A lone arginine stands out among the many acidic side chains at this binding site. It belongs to the target, a cadherin repeat domain-containing protein from Gammaproteobacteria.

Target sequence: NVNDSDTVFTQERETFEYAEGTKAGVTLGKVTATDADGENISYSIAKEHNVYAADDVNKARPFYQVDASGNVSLTEAGAAAFTNDYETVANQHTITVTATGTDGSGADTTDTIEVTLKET

Starting minibinder, 78 residues: SNNVANETKEQRARRKARMAVSAPIVQPFNTMMVAVEQRIAIAEKQGDSEGAKKLEHFLEMLLKLLEAIDDAIDELFQ

The two are predicted to dock like this:
């Protein structure tokens, strides 16, 4: 009897592209992790792996969020930050999403995925 | 991106090792790029189109550098 129901993302890395002007809460893309035992999986973005305005020294207003289903979206702060109208370079940021399984019985219950968000 | 649904334990460890190297290297780029993006917005609001163009070029160069770093990390973990 081996308890090895690891929490595993289906992809190593993801890139989600979204249009300029996308509102907070609109899904940019979805990450999905699985656990062979069918355990509940929670998703989070660690404070140090999110994106912030340059003057947000306390990292109090993250730009991105992830919901219980793995949907990644802009926060109000992130949506407000991207109101620039310049034509030459798209905004691009990279976050890390953590999936955590609830079966704490010695299996590797966390995994991470690198997600690149590209405003086009 | 690789589909990792059927990875071995060794493949999983290598993928996690890659993340441990990449995350601390690429995270400062988020900070730098947001700072430049915010300064572009300031320049545009002030009507400083020449300054905005210089900053946009700098942002483009930061993105190219990040791409090169990401490629180097991929090569390290192939």
């Amino acid at each position: 009897n081996v308890n090895d129901s690891d929490t595993v993302f289906t992809q190593e890395r993801e890139t989600f592209e979204y249009a300029e002007g996308t509102k907070a809460g609109v899904t940019l893309g979805k990450v999905t992790a699985t656990d062979a035992d069918g355990e509940n999986i929670s998703y989070s973005i660690a404070k140090e792996h999110n994106v912030y305005a340059a003057d947000d020294v306390n990292k109090a207003r993250p730009f991105y969020q992830v919901d219980a289903s793995g949907n990644v979206s802009l926060t109000e702060a992130g949506a407000a930050a991207f109101t620039n109208d310049y034509e030459t370079v798209a905004n691009q940021h990279t976050i890390t999403v953590t999936a955590t399984g609830t079966d704490g019985s010695g299996a590797d219950t966390t995994d991470t995925i690198e997600v690149t968000l590209k405003e086009t | 991106s690789n589909n990792v649904a059927n990875e071995t334990k060794e493949q999983r460890a290598r993928r996690k090792a890659r993340m441990a190297v990449s995350a601390p290297i690429v995270q400062p780029f988020n900070t730098m790029m947001v700072a430049v993006e915010q300064r572009i917005a300031i320049a545009e609001k002030q009507g400083d189109s020449e300054g905005a163009k210089k900053l946009e070029h700098f942002l483009e160069m930061l993105l190219k550098l990040l791409e090169a770093i990401d490629d180097a990390i991929d090569e390290l973990f192939q």

All structures and outcomes here were computed, and no binding was tested in the lab. Each variant changed the binder and was compared with the reference, the best design up to that point. Substitutions were carried forward only where stated.

## Asn30Trp + Asp74Gln

In the binder's first helix, Asn30 lay against target Val51 and His93 and hydrogen-bonded to the Thr94 backbone. In its second helix, Asp74 formed a salt bridge with that lone arginine, Arg13. The pair of substitutions was strongly disfavored by the calculation, and the binder could no longer be placed reliably. The bulky tryptophan, the lost charge or both may have been responsible.

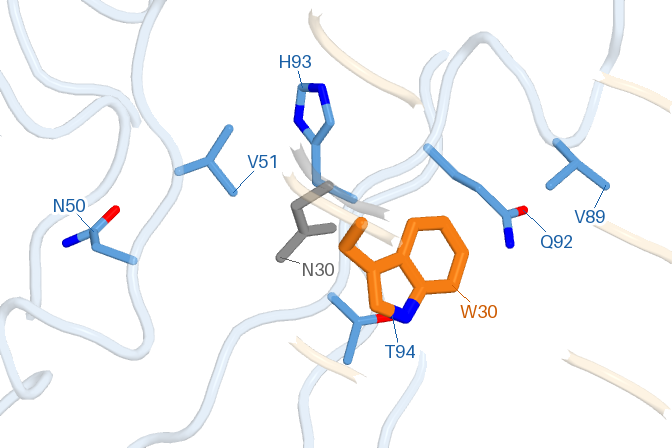
Asn30Trp near target Val51, His93 and Thr94, with the old side chain in gray, the new one in orange and target residues in blue. Throughout, dashed lines are the polar contacts of just the one model drawn; the description keeps to bonds found in a majority of the models.

## Glu44Met

Glu44, in the first helix, only grazed the target loop from Asn84 to Tyr86. Methionine was predicted to be neutral. It settled against Tyr86, but losses elsewhere, including the salt bridge from binder Asp70 to target Arg13, may have offset that.

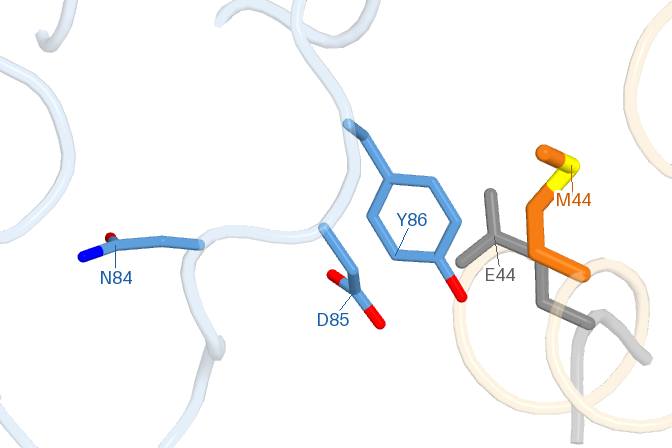
Glu44Met beside target Asn84, Asp85 and Tyr86.

## Glu56Leu

From the second helix, Glu56 hydrogen-bonded to target Thr88. Predicted binding was essentially unchanged with leucine, which leaned on target Val89 instead. A polar contact had apparently been traded for a hydrophobic one of similar value.

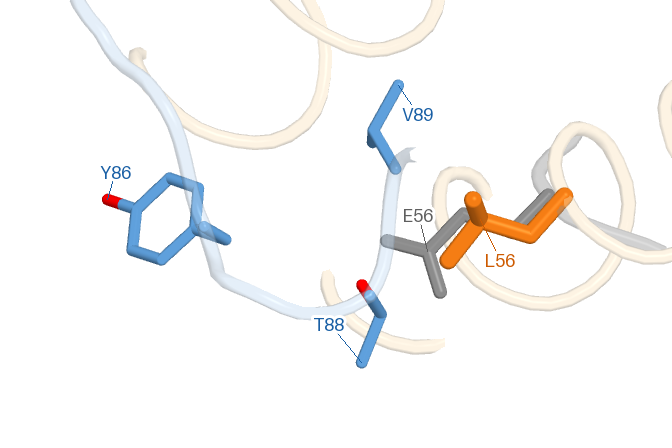
Glu56Leu near target Thr88 and Val89.

## Glu37Ser

Glu37, in the first helix, rested on target Asn91 and hydrogen-bonded to His93. The calculation had no real preference between it and serine. The smaller residue touched target Phe82 and hydrogen-bonded to Asn91, suggesting that the bond to His93 was replaceable.

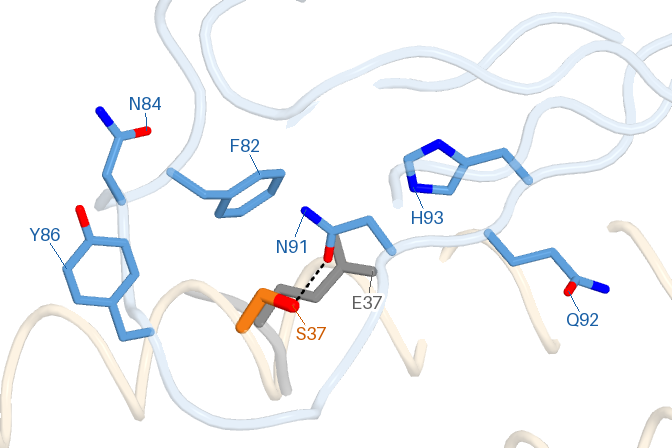
Glu37Ser among target Phe82, Asn91 and His93.

## Lys16Gly

Lys16, also in the first helix, made a salt bridge with target Asp108, hydrogen-bonded to the Thr110 backbone and lay against Asp111. Glycine was expected to reduce affinity. It kept no stable contact, and the binder's N-terminal loop lost backbone hydrogen bonds to target Thr10 and Glu12. Removing a positive charge from an acidic patch probably hurt, and glycine may also have loosened the helix.

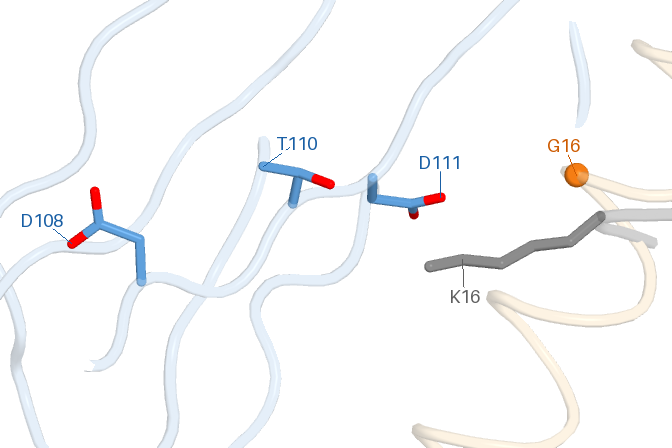
Lys16Gly facing target Asp108, Thr110 and Asp111.

## Asp70Ser

Asp70, in the second helix, paired with target Arg13 but also sat close to the like charge of Glu114. Serine was favored by the calculation, and this variant became the reference. Ser70 had no lasting contact with the target, while binder Arg18 gained a salt bridge to target Glu12. Relief from repulsion, perhaps helped by that new pairing, seems to have outweighed the lost bridge.

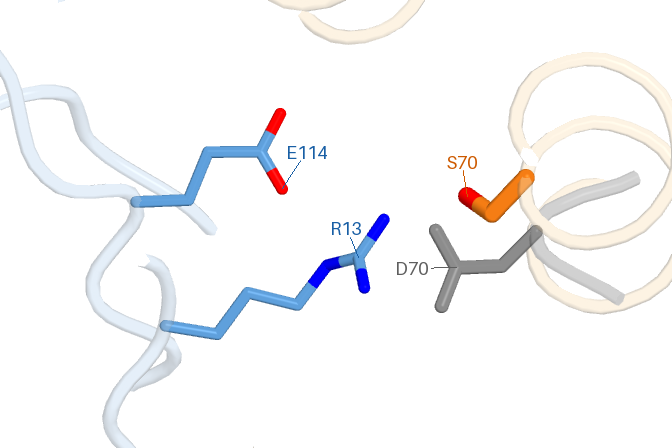
Asp70Ser near target Arg13 and Glu114.

## Glu56Ile

In the new reference, Glu56 touched target Val89 as well as bonding to Thr88. Isoleucine was predicted to make little difference. It held on to neither partner, which implied that those contacts contributed little.

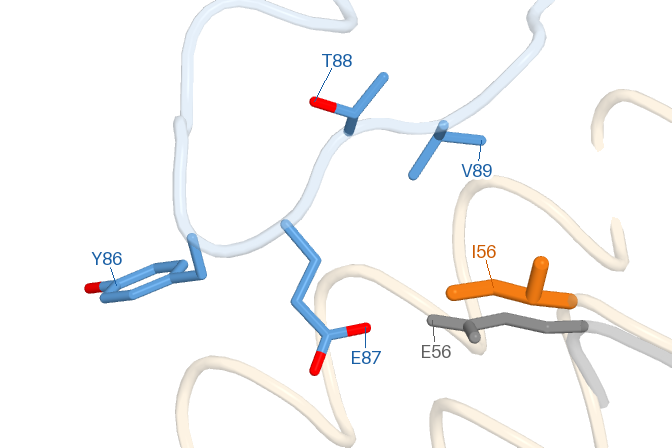
Glu56Ile beside target Thr88 and Val89.

## Glu56His

Histidine next replaced the same glutamate, with its contacts to target Thr88 and Val89. This substitution was predicted to be neutral. The ring lay against Val89 without the Thr88 bond, as might be expected of a permissive position at the interface's edge.

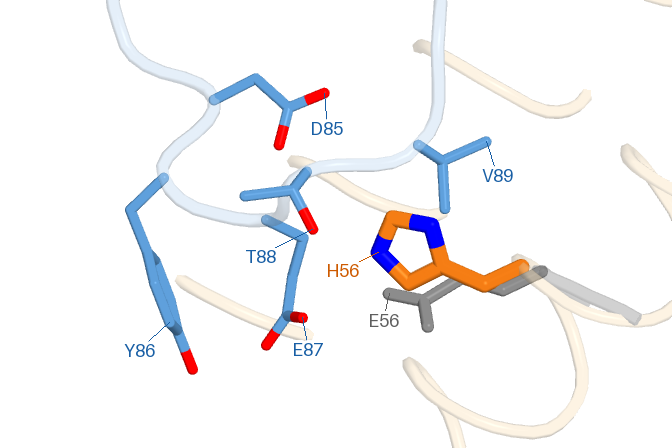
Glu56His along the target loop from Asp85 to Val89.

## Gln38Leu

Gln38 reached from the first helix to hydrogen-bond with the backbone of target Ala54. With leucine, computed affinity stayed about level. The new side chain could not make that bond and only brushed target Phe82, so the bond was probably dispensable.

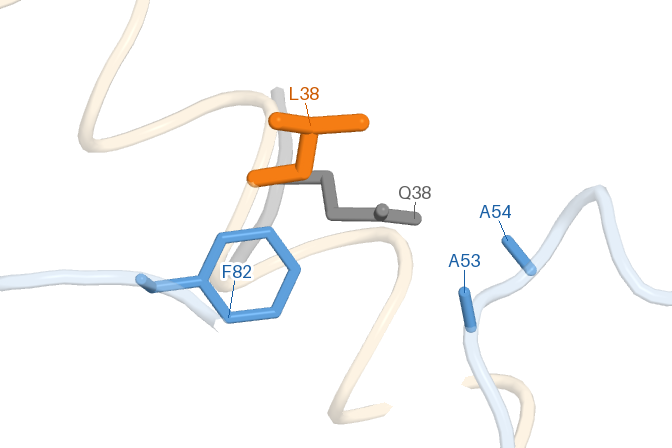
Gln38Leu near target Ala53, Ala54 and Phe82.

## Glu37Tyr

Here an aromatic ring replaced the glutamate that met target Asn91 and His93. Tyrosine was neither favored nor disfavored by the calculation. It packed against target Phe82 and Asn91 and gave up the His93 bond. There appeared to be room for a large residue, but little reward.

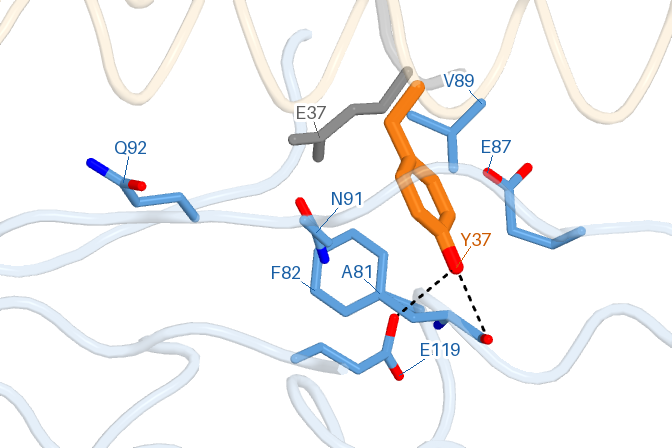
Glu37Tyr near target Phe82 and Asn91.

## Glu44Asp + Glu60Leu

In this reference, Glu44 lay on target Tyr86 and hydrogen-bonded to the Glu87 backbone, while Glu60, in the second helix, scarcely reached Val89. Together the substitutions left predicted binding about the same. Asp44 lost its predecessor's contacts and sat near the negative charge of target Asp85, and Leu60 remained marginal. The contacts do not explain why this carried no apparent cost.

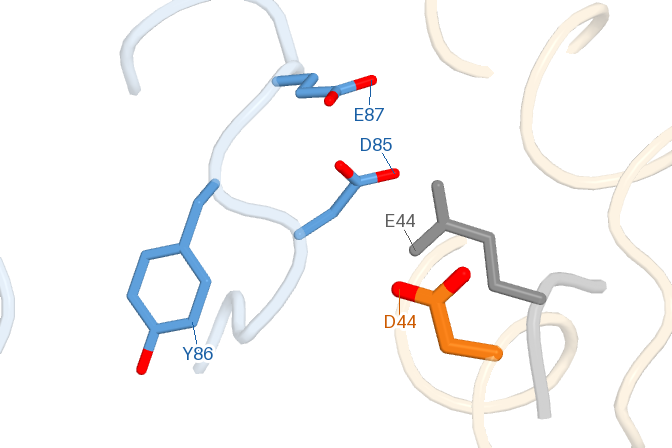
Glu44Asp beside target Asp85, Tyr86 and Glu87.

## Glu37Gln

Glutamine kept the shape of Glu37, the partner of target Asn91 and His93, while removing its charge. No real change in affinity was expected. Gln37 touched target Phe82 and Asn91 and hydrogen-bonded to the latter, suggesting that the charge was unnecessary.

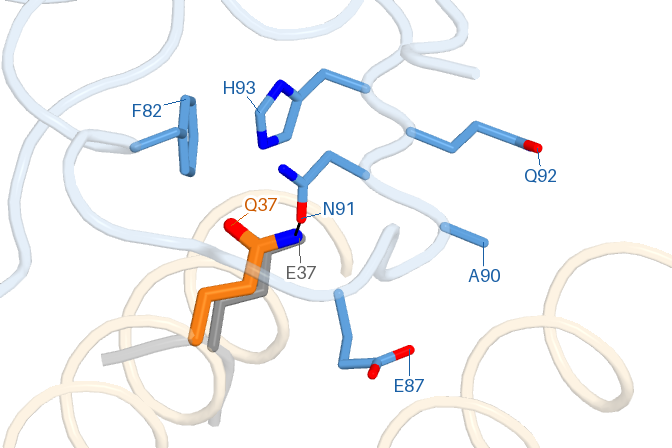
Glu37Gln among target Phe82, Asn91 and His93.

## Arg12Glu

From the binder's first helix, Arg12 formed salt bridges with target Asp108 and Asp111 and hydrogen-bonded to the backbones of Thr7 and Thr110. Predicted binding was far weaker with glutamate. It barely reached Thr110, and the binder's N-terminal loop again lost its backbone bonds to target Thr10 and Glu12. The likely cause was that a carboxylate repels aspartates and cannot donate hydrogen bonds as arginine does.

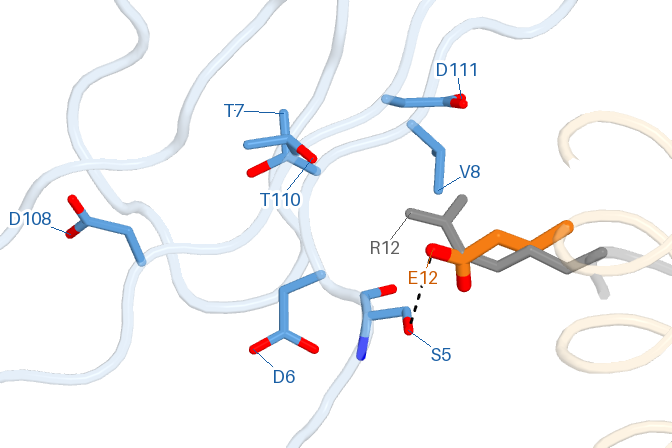
Arg12Glu facing target Thr7, Asp108, Thr110 and Asp111.

## Asn2Arg

Asn2, in the N-terminal loop, held target Glu12 through packing and both backbone and side-chain hydrogen bonds. The calculation treated arginine as roughly equivalent. It kept the backbone pairing and formed a salt bridge with Glu12, but a bridge on a flexible terminus may be worth little more than the bond it replaced.

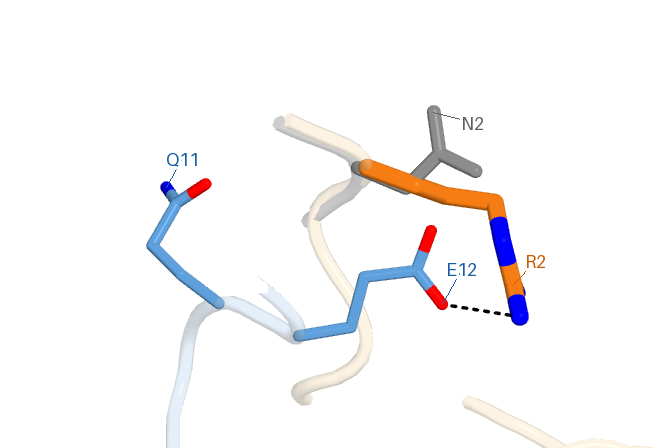
Asn2Arg beside target Gln11 and Glu12.

## Val4Leu + Glu44Arg

Val4, in the same loop, paired its backbone with target Thr10 and packed against Thr10 and Gln11. Glu44 contacted target Tyr86 and the Glu87 backbone. The combination was expected to enhance affinity, and both substitutions entered the reference. Leu4 kept the old contacts and also reached target Val8 and Glu12. Arg44 lay along target Glu87 and bonded to its backbone. Broader packing or a positive charge by an acidic loop could explain the gain, but neither substitution was tried alone.

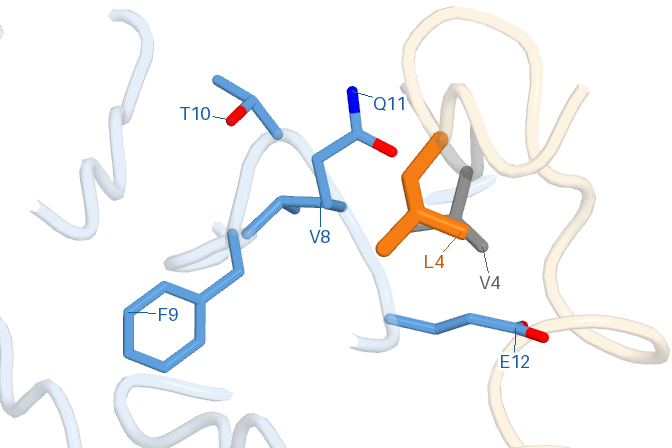
Val4Leu along target Val8, Thr10, Gln11 and Glu12.

## Thr8Val + Met33His

Both original residues were barely engaged: Thr8, just before the first helix, at the target's N-terminus, and Met33, within that helix, at target Gln92. The pair was predicted to be deleterious. The new valine met target Val8, and His33 touched Phe82 and hydrogen-bonded to Asn91 and His93. However, the binder shifted, and its Leu4 lost hold of target Val8 and Thr10. The new contacts apparently came at the expense of better ones, though neither substitution could be singled out.

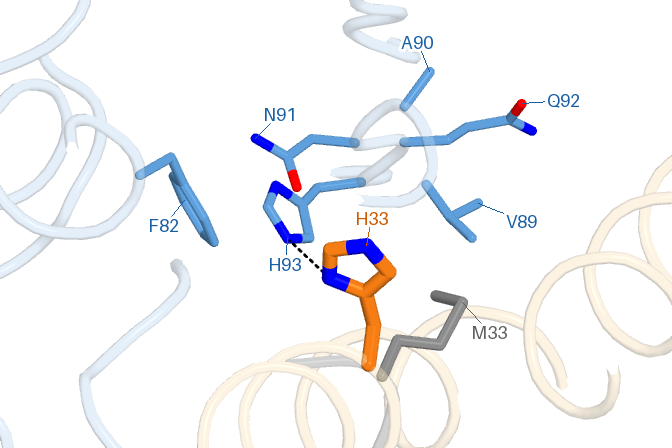
Met33His near target Phe82, Asn91 and His93.

## Glu37Met

Glu37 now rested on target Phe82 and Asn91 and still bonded to His93. Methionine was predicted to be neutral. It packed against target Val89 and Asn91 without that bond, consistent with a position that accepts varied chemistry.

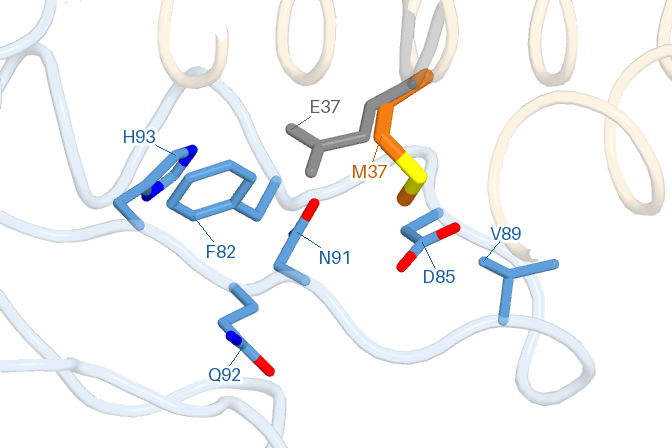
Glu37Met near target Val89, Asn91 and His93.

## Ser22His

Ser22, in the first helix, hydrogen-bonded to target Glu114. Predicted binding was stronger with histidine, which was kept. His22 preserved the hydrogen bond and also packed against Glu114, while binder Arg18 gained a salt bridge to the same residue. Fuller engagement of this carboxylate probably explained the improvement.

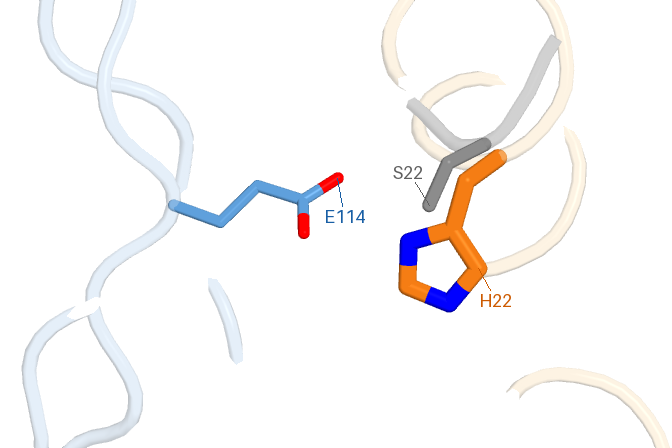
Ser22His beside target Glu114.

## What the predictions favor

The best design combined Val4Leu + Ser22His + Glu44Arg + Asp70Ser. Its predicted binding was far stronger than that of the starting design, and its interface was modelled with confidence.

Final sequence: SNNLANETKEQRARRKARMAVHAPIVQPFNTMMVAVEQRIAIARKQGDSEGAKKLEHFLEMLLKLLEAISDAIDELFQ

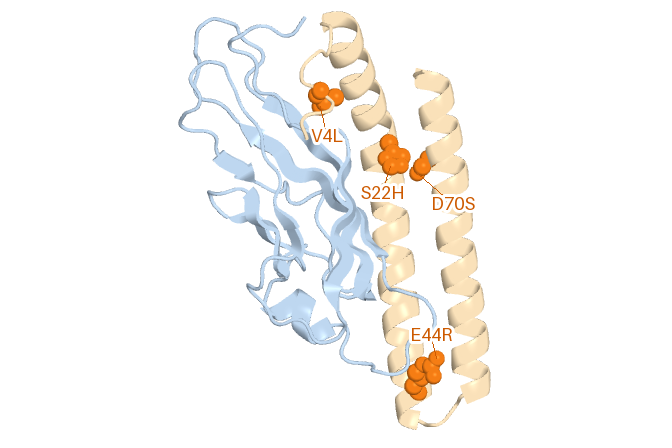
The final complex, with the target in pale blue, the binder in pale orange and side chains that differ from the start as orange spheres.

The predictions favored long, positively charged side chains at binder positions 12 and 16, facing the acidic patch around target Asp108 and Asp111. Near target Glu114, they preferred histidine at 22, which could both bond and pack, and neutral serine over aspartate at 70. Leucine at 4 and arginine at 44 were favored as a pair, with the binder's N-terminal loop running along target Val8 to Gln11.

Asn30 against the target's Thr94 backbone and Asp74 against its Arg13 looked worth keeping, although they were only changed together. Binder positions 37 and 56 accepted varied side chains without predicted gain, and the single substitutions tried at 2 and 38 mattered little.

The calculations argued against reversing or removing the positive charges at 12 and 16, placing an acid near target Glu114, and adding contacts that pull the binder's N-terminal loop off the target.